Target: DUF4256 domain-containing protein from Facklamia hominis.

Target sequence: MKVLAGETWPFAGLILLDCYQKAPKERESLCYDQTARLGRKKFPPVSSVLEELAHLGSDLLTPDQYLAIQALLPLDEKGSSWLLTPPAIRELGGALFGDYRYQTSFIYHNGTESYYKERGFRTYLLLTDWPKP

Starting minibinder: SPEKLFKILVPADLDPSLYEEVYENAHRQGPRYFRRSILKLDEDGSGTITLEEFRRHVEIVPVPVQ

Predicted starting complex, target first:
Amino acid sequence: MKVLAGETWPFAGLILLDCYQKAPKERESLCYDQTARLGRKKFPPVSSVLEELAHLGSDLLTPDQYLAIQALLPLDEKGSSWLLTPPAIRELGGALFGDYRYQTSFIYHNGTESYYKERGFRTYLLLTDWPKP
Amino acid sequence: SPEKLFKILVPADLDPSLYEEVYENAHRQGPRYFRRSILKLDEDGSGTITLEEFRRHVEIVPVPVQ
Repeated sequence: MKVLAGETWPFAGLILLDCYQKAPKERESLCYDQTARLGRKKFPPVSSVLEELAHLGSDLLTPDQYLAIQALLPLDEKGSSWLLTPPAIRELGGALFGDYRYQTSFIYHNGTESYYKERGFRTYLLLTDWPKP
Repeated sequence: SPEKLFKILVPADLDPSLYEEVYENAHRQGPRYFRRSILKLDEDGSGTITLEEFRRHVEIVPVPVQ
């Protein structure tokens, strides 16, 4: 496994990363954020990705971080994951997710209110002050 | 046998003698995160997952450095 020359590590340090093969049920069937959830007329999910992130105290992968990880560790070979969506896209009602098919990572979009049974989210924690001599 | 739910990505040139400290650091930093993410090890949600239990679910993965 190799990081290509000229690429930078897109994290400020070491990370602890979700690598589940099948998302826990609590991670699936969530739309992107609270505004999208409260705006649904039918079948609103019980929570949203950003609401869950606030409870976890962890971070959502950006598309660039997701692609960097996928080059090292393919994730979402059968499911998909919501990604931290740029404000410009969110303001227009969209959100990003990714998966891995055909030995290739893909970034897609959907409405912030959408959700799927097999779409979850992955988080990471930045590990600080470590290791020390 | 539990699935490896988490990986810690470290530079490939990190001295392996430091890996125990990596596990200890990660274990200290995320009790709320572990509770919500490693549900089967802590049924009451107290955040009292031992370092030993944590290590069974976490793998250190060295990654190439530039």

All binding outcomes here came from assessing interfaces in predicted structures, so nothing was measured.

## Step 1: I8S

I8S, in the binder's first strand, was predicted to impair binding severely. I8 had rested against target L16, and with serine there the binder could not be placed reliably on the target. A small polar side chain probably could not supply the hydrophobic cover this spot needed. The starting design remained the reference.

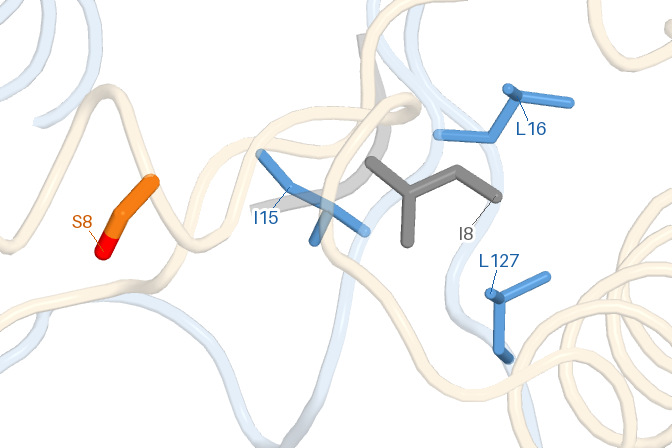
I8S laid onto the earlier pose, with the old side chain gray, the new one orange, and target I15, L16 and L127 blue. Here and below, any dashes link polar atoms that lie close in one sampled model; the text counts only contacts that most of the models share.

## Step 2: V22I

V22I, in the binder's first helix, came out ahead in the prediction. Valine had touched only target W130, whereas isoleucine also reached target M1 and L14. Elsewhere, binder I8 gained contact with target L127, and binder R28 and Q29 with target D129, although binder L9 lost its backbone hydrogen bond and packing with target I15. The extra methyl group seemed to fill a hydrophobic space more completely. This variant became the reference.

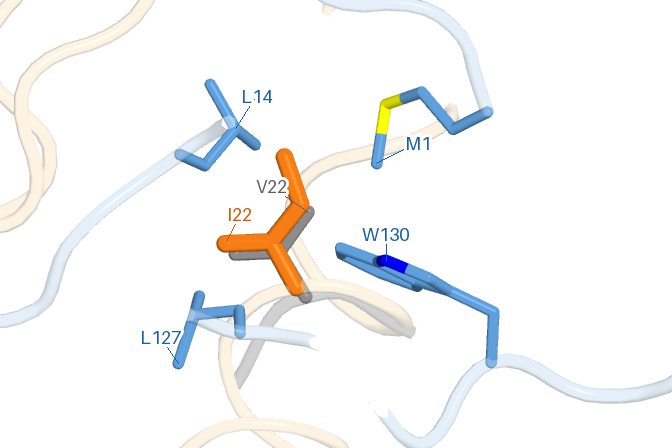
V22I with target M1, L14, L127 and W130.

## Step 3: A26E

The prediction put A26E, also in the first helix, far behind the reference. Glutamate still met target L127, as alanine had, but its neighbours suffered: binder I22 lost target L14, binder Q29 lost target L127, and binder R28 lost its hydrogen bond to the backbone of target D129. A longer, charged side chain probably fitted poorly in this close, nonpolar setting. Alanine was kept.

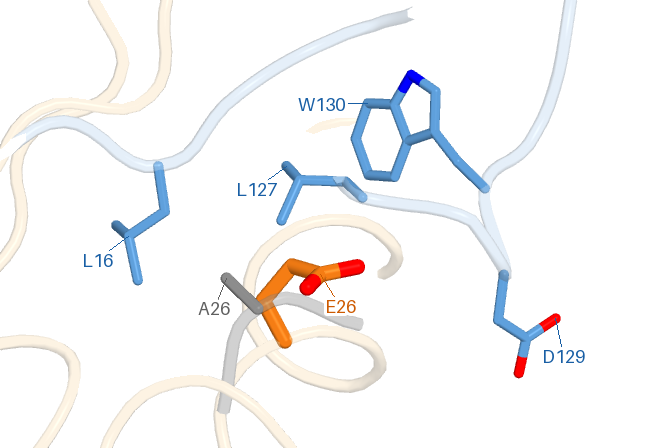
A26E with target L16, L127, D129 and W130.

## Step 4: H57I

H57I, in the binder's second helix, was predicted to impair binding and was dropped. Neither residue made a lasting contact with the target. Binder R28 lost a salt bridge to target D129, and binder Q29 lost its packing against the same residue. An indirect effect through the binder's fold was possible, but the contacts at position 57 offered no explanation.

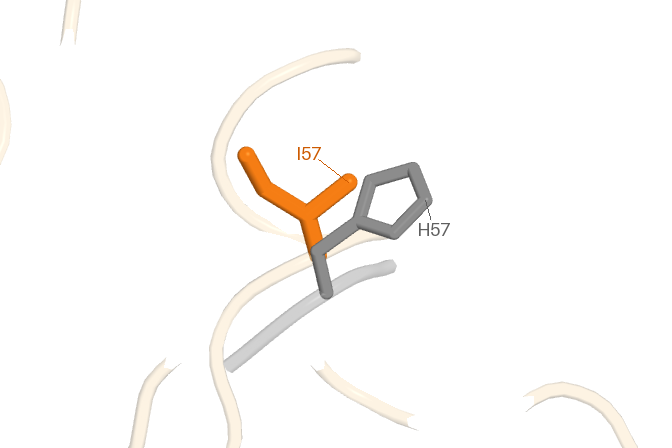
H57I, with no target residue near enough to draw.

## Step 5: L5F

L5F, in the loop before the binder's first strand, left predicted binding about the same. Like leucine, phenylalanine lay against target Y20 and made a backbone hydrogen bond with target C19, though the backbone bond to Y20 was gone. The aromatic ring found no new partner, and the reference kept leucine.

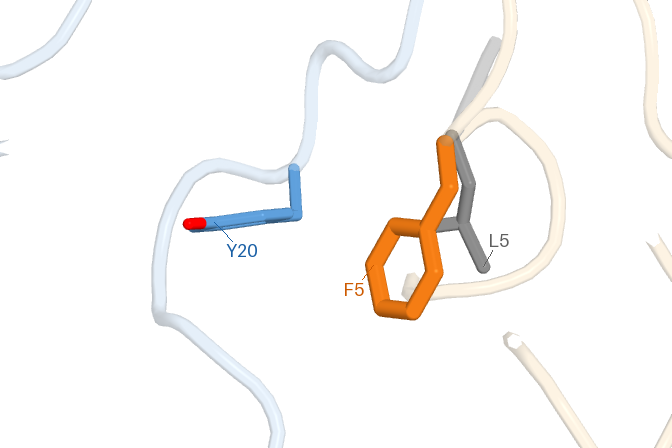
L5F beside target Y20.

## Step 6: L5Y

L5Y came out level with the reference in the prediction. Tyrosine made the same contacts with target C19 and Y20 as phenylalanine, and its hydroxyl added none. Binder E21 lost target P131 and binder R28 lost its polar links to target D129, which suggested that those contacts were dispensable. The change was not carried forward.

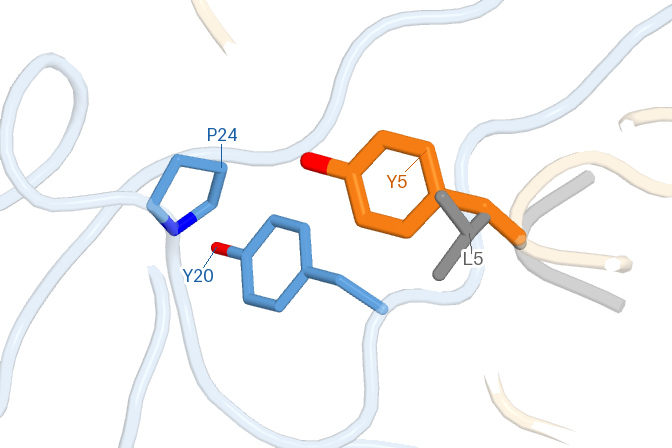
L5Y with target Y20 and P24.

## Step 7: P64T

P64T, in the binder's C-terminal loop, made no clear difference to predicted binding. Proline and threonine both only grazed target L72. The neighbouring binder V65 picked up a contact with target T8, without evident benefit. The rigidity of proline appeared to matter little here, and the reference stood.

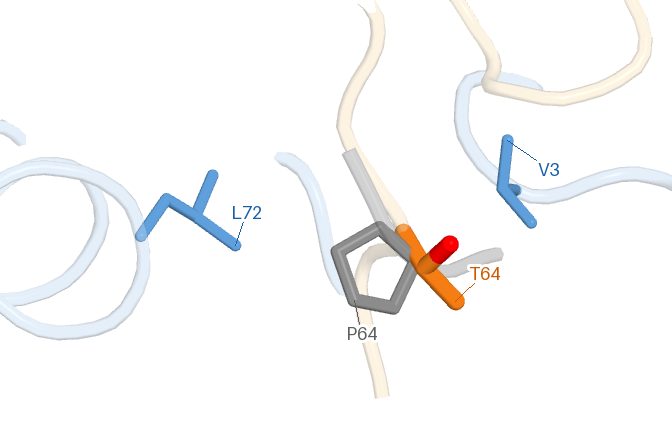
P64T with target V3 and L72.

## Step 8: F54K

With F54K, in the second helix, the binder came out behind in the prediction. Phenylalanine had pressed against target L16, while lysine made no consistent target contact. Binder R28 and Q29 also lost polar links to target D129 and T128, respectively, and gains such as binder L18 meeting target W130 did not compensate. Trading a ring for a charge probably thinned the hydrophobic cover over target L16. F54 stayed.

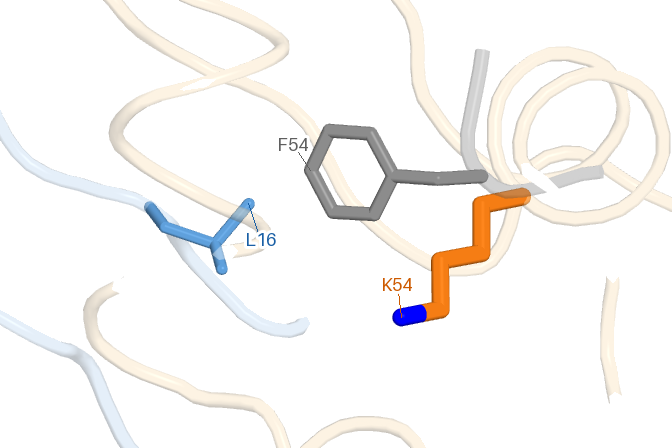
F54K beside target L16.

## Step 9: F6L

Predicted binding was essentially unchanged by F6L, in the first strand. Leucine preserved the contacts that phenylalanine had made with target L16 and D18, so an aromatic ring did not seem necessary. Other contacts shifted both ways: binder L9 regained its backbone bond to target I15, for example, while binder I8 lost target L127. The change was set aside.

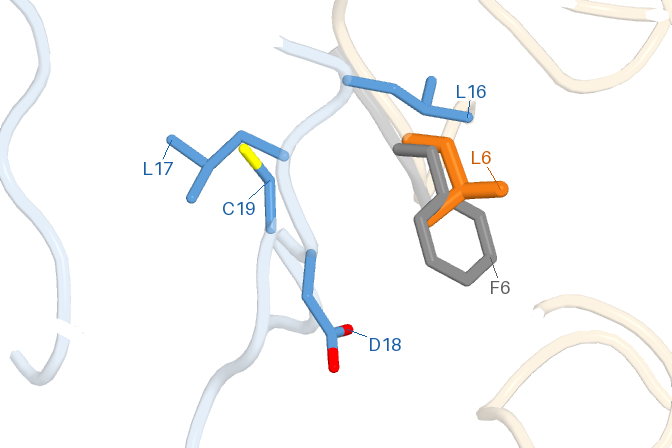
F6L with target L16, L17, D18 and C19.

## Step 10: A26L

A26L was predicted to impair binding greatly. Leucine touched target L16 in place of alanine's partner, target L127. Binder I8 also lost L127, and binder E21 and R28 lost contacts with target P131 and D129, respectively. Since a charged and a hydrophobic replacement had both fared badly, size was the likely problem: the first helix appeared to need a small residue here to sit close to the target. The reference retained A26.

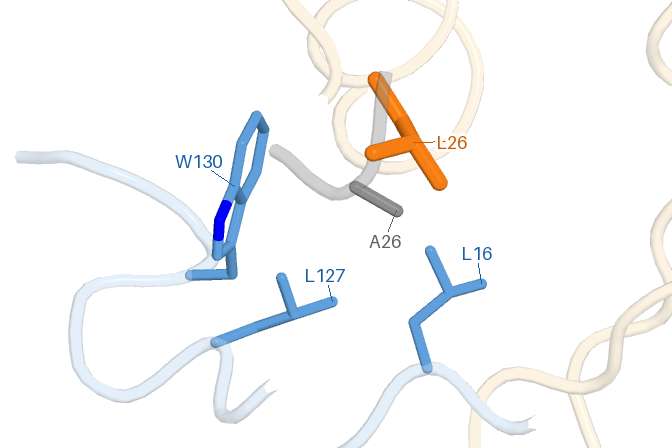
A26L with target L16, L127 and W130.

## Step 11: L14Q

L14Q, in the binder loop after the first strand, fell behind in the prediction and was discarded. Leucine had only brushed target M1, and glutamine was just as marginal against target K2, so direct contacts explained little. Binder I8 lost target L127 and binder V58 lost target L16, while binder L9 and P11 gained contacts with target I15 and L14. The leucine may have helped position the strand from within the binder.

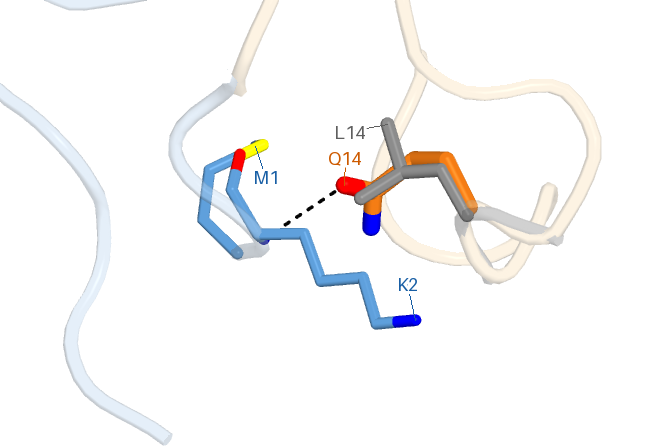
Binder change L14Q with target M1 and K2.

## Step 12: E3G

E3G, near the binder's N-terminus, was predicted neither to improve nor to impair binding. Glutamate had leaned on target Q21, and glycine had no regular partner. Farther away, binder L9 recovered its contacts with target I15, while binder I8, N25 and R28 each lost a target contact. The contact with target Q21 apparently contributed little, and the reference was left as it was.

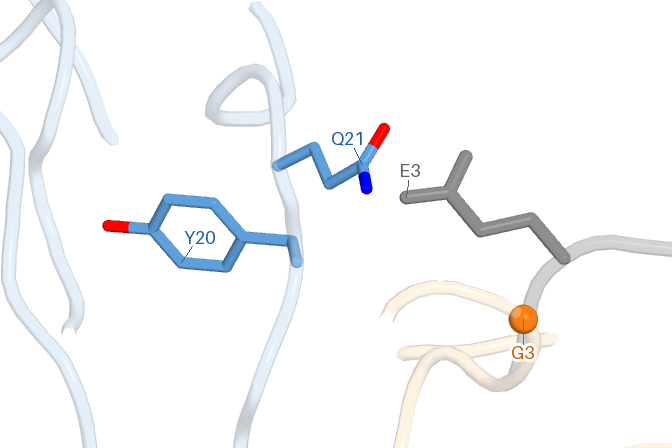
E3G with target Y20 and Q21.

## Step 13: L9D

L9D, in the first strand, came out far behind in the prediction. Leucine had sat against target W9, and the aspartate variant gave no trustworthy bound arrangement. A carboxylate is costly to remove from water, which probably made it a poor match for this nonpolar surface. Leucine was retained.

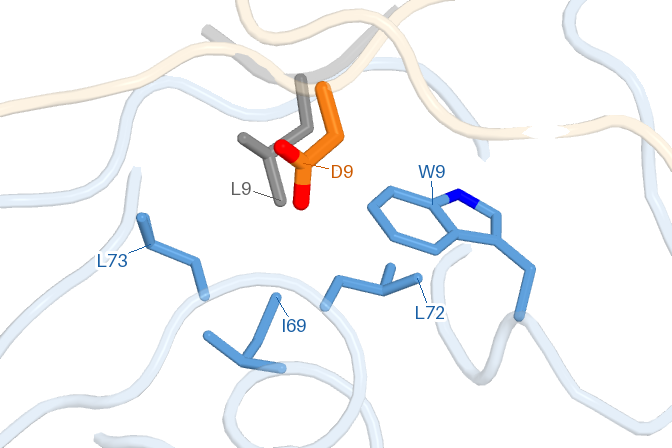
L9D laid onto the earlier pose, with target W9, I69, L72 and L73.

## Step 14: L5R

L5R was predicted to improve binding. Arginine kept the backbone bond to target C19 and the packing against target Y20, and it added packing and a salt bridge with target D18. That charge pair, which leucine, phenylalanine and tyrosine could not form, was the likely source of the gain. It seemed to outweigh the nearby positive charge of target R27 and several lost contacts, including the backbone bond to target Y20 and the links from binder R28 to target D129. The variant, now carrying V22I and L5R, became the reference.

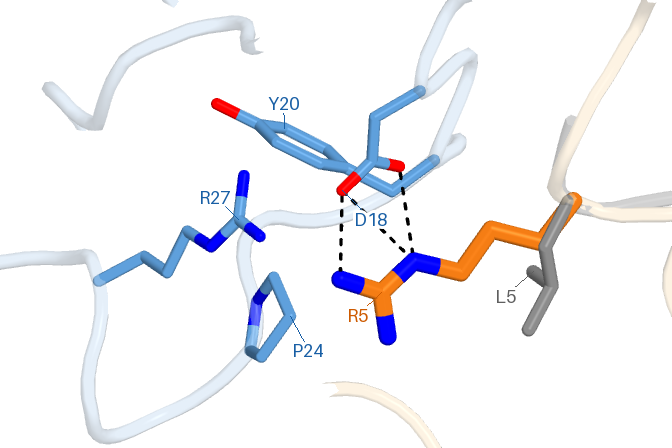
L5R with target D18, Y20, P24 and R27.

## Step 15: N25W

N25W, in the first helix, roughly tied with the new reference in the prediction. Asparagine had touched only target W130, while tryptophan spread across target L127, T128, D129 and W130. Binder V65 gained target L72, and binder R36 lost a hydrogen bond to target H55. The broader footprint brought no net advantage, and N25 was kept.

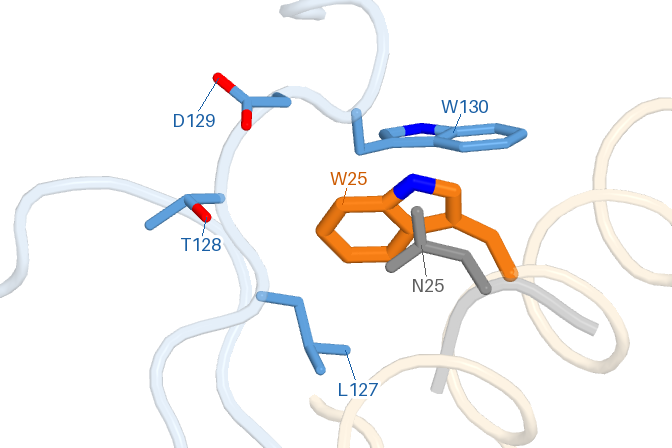
N25W with target L127, T128, D129 and W130.

## Step 16: S1A

S1A had no appreciable effect on predicted binding. The binder's first residue had no stable hold on the target as either serine or alanine, so removing the hydroxyl probably cost nothing. The hydrogen bond from binder R36 to target H55 again disappeared without a visible penalty. The change was not adopted.

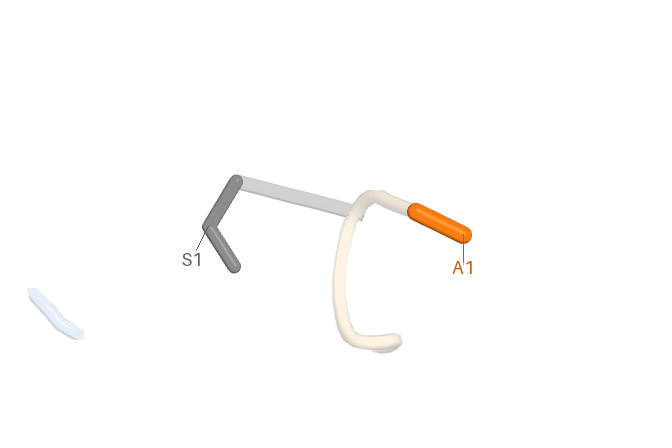
S1A, with the old binder laid onto the new pose and no target residue near enough to draw.

## Step 17: V65T

The prediction placed V65T, in the C-terminal loop, on a par with the reference. Valine had made only glancing contact with target L4, and the similarly shaped but polar threonine made none that persisted. There seemed to be little to lose at this position. The reference kept valine.

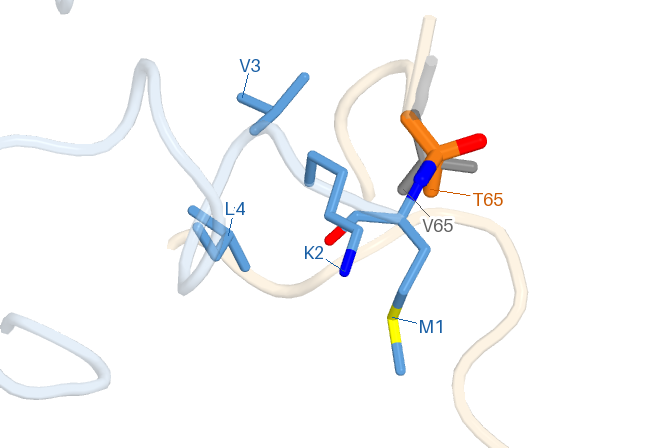
V65T with target M1, K2, V3 and L4.

## Step 18: R5I

R5I came out behind in the prediction. Isoleucine held the backbone bond to target C19 and the contact with target Y20, but gave up the packing and salt bridge with target D18. Removing the like charge near target R27 did not make up for this, which supported the inference that pairing with D18 gave arginine its advantage. R5 stayed.

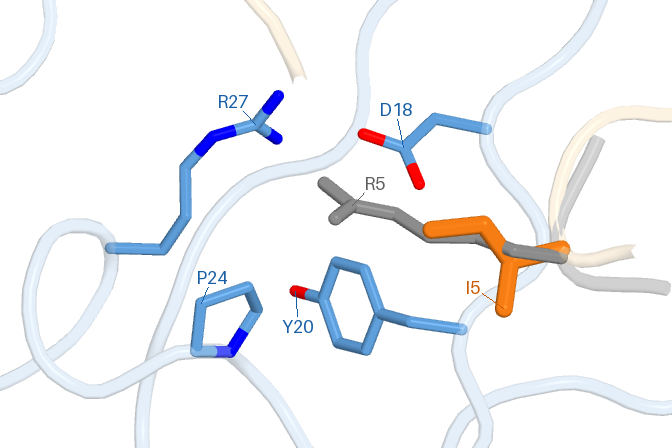
R5I with target D18, Y20, P24 and R27.

## Step 19: V65P

V65P left predicted binding about where it was. The faint contact with target L4 vanished, and proline formed no durable replacement. As with threonine, the result suggested that this end of the binder added little to the interface. The change was not kept.

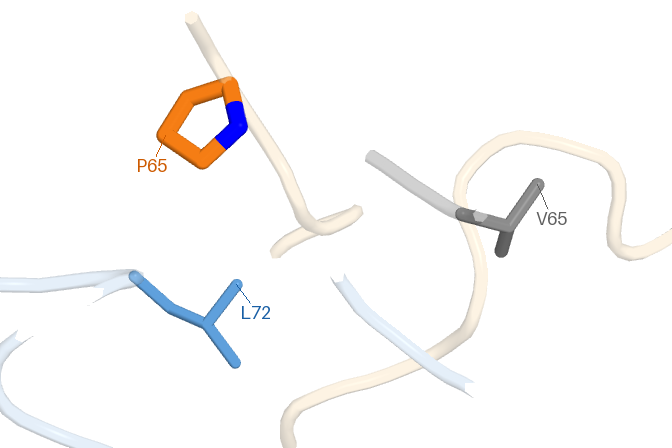
V65P, with the old binder laid onto the new pose and target L72 drawn.

## Final design

The best design carried V22I and L5R, and it came out far ahead of the starting design in the prediction, with a confidently modelled interface.

Final sequence: SPEKRFKILVPADLDPSLYEEIYENAHRQGPRYFRRSILKLDEDGSGTITLEEFRRHVEIVPVPVQ

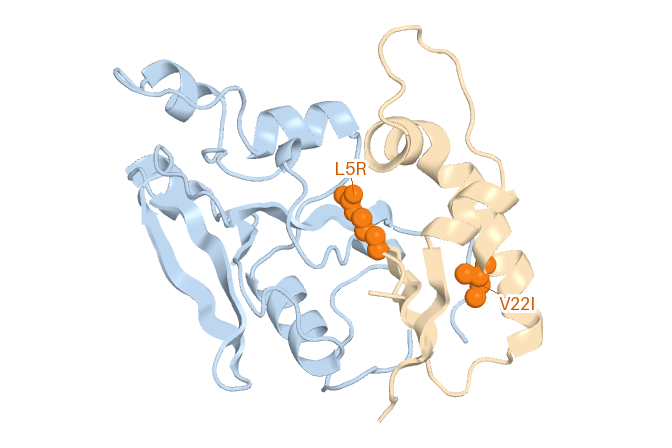
The final complex, with the target pale blue, the binder pale orange, and the side chains from L5R and V22I as orange spheres.

## What this target wants from a binder

The predictions favored a binder that ran a strand alongside the target's, with backbone hydrogen bonds from binder R5 and K7 to target C19 and L17. Hydrophobic side chains were preferred at binder position 8, against target L16 and L127, and at position 9, against target W9. Binder F34, F54 and V58 completed the cover over target L16. The polar or charged replacements tried at positions 8, 9 and 54 were all predicted to impair binding, most severely in the strand.

On the binder's first helix, the predictions favored a careful match of size: isoleucine at 22 to reach target L14 and W130, and alanine at 26 against target L127, where both larger residues did very badly. At binder position 5, they favored arginine, able to pair with target D18, over every uncharged residue tried. Binder R32, Y33 and R36 around target H55 and L56, and binder K40 opposite target E26, also formed part of the modelled interface, but their preferences were not tested.

The changes at binder positions 1, 3, 6, 25, 64 and 65 made little difference, even when they added contacts. Binder L14 and H57 were better left alone despite having little or no target contact, so a position away from the main interface could not be assumed free to change.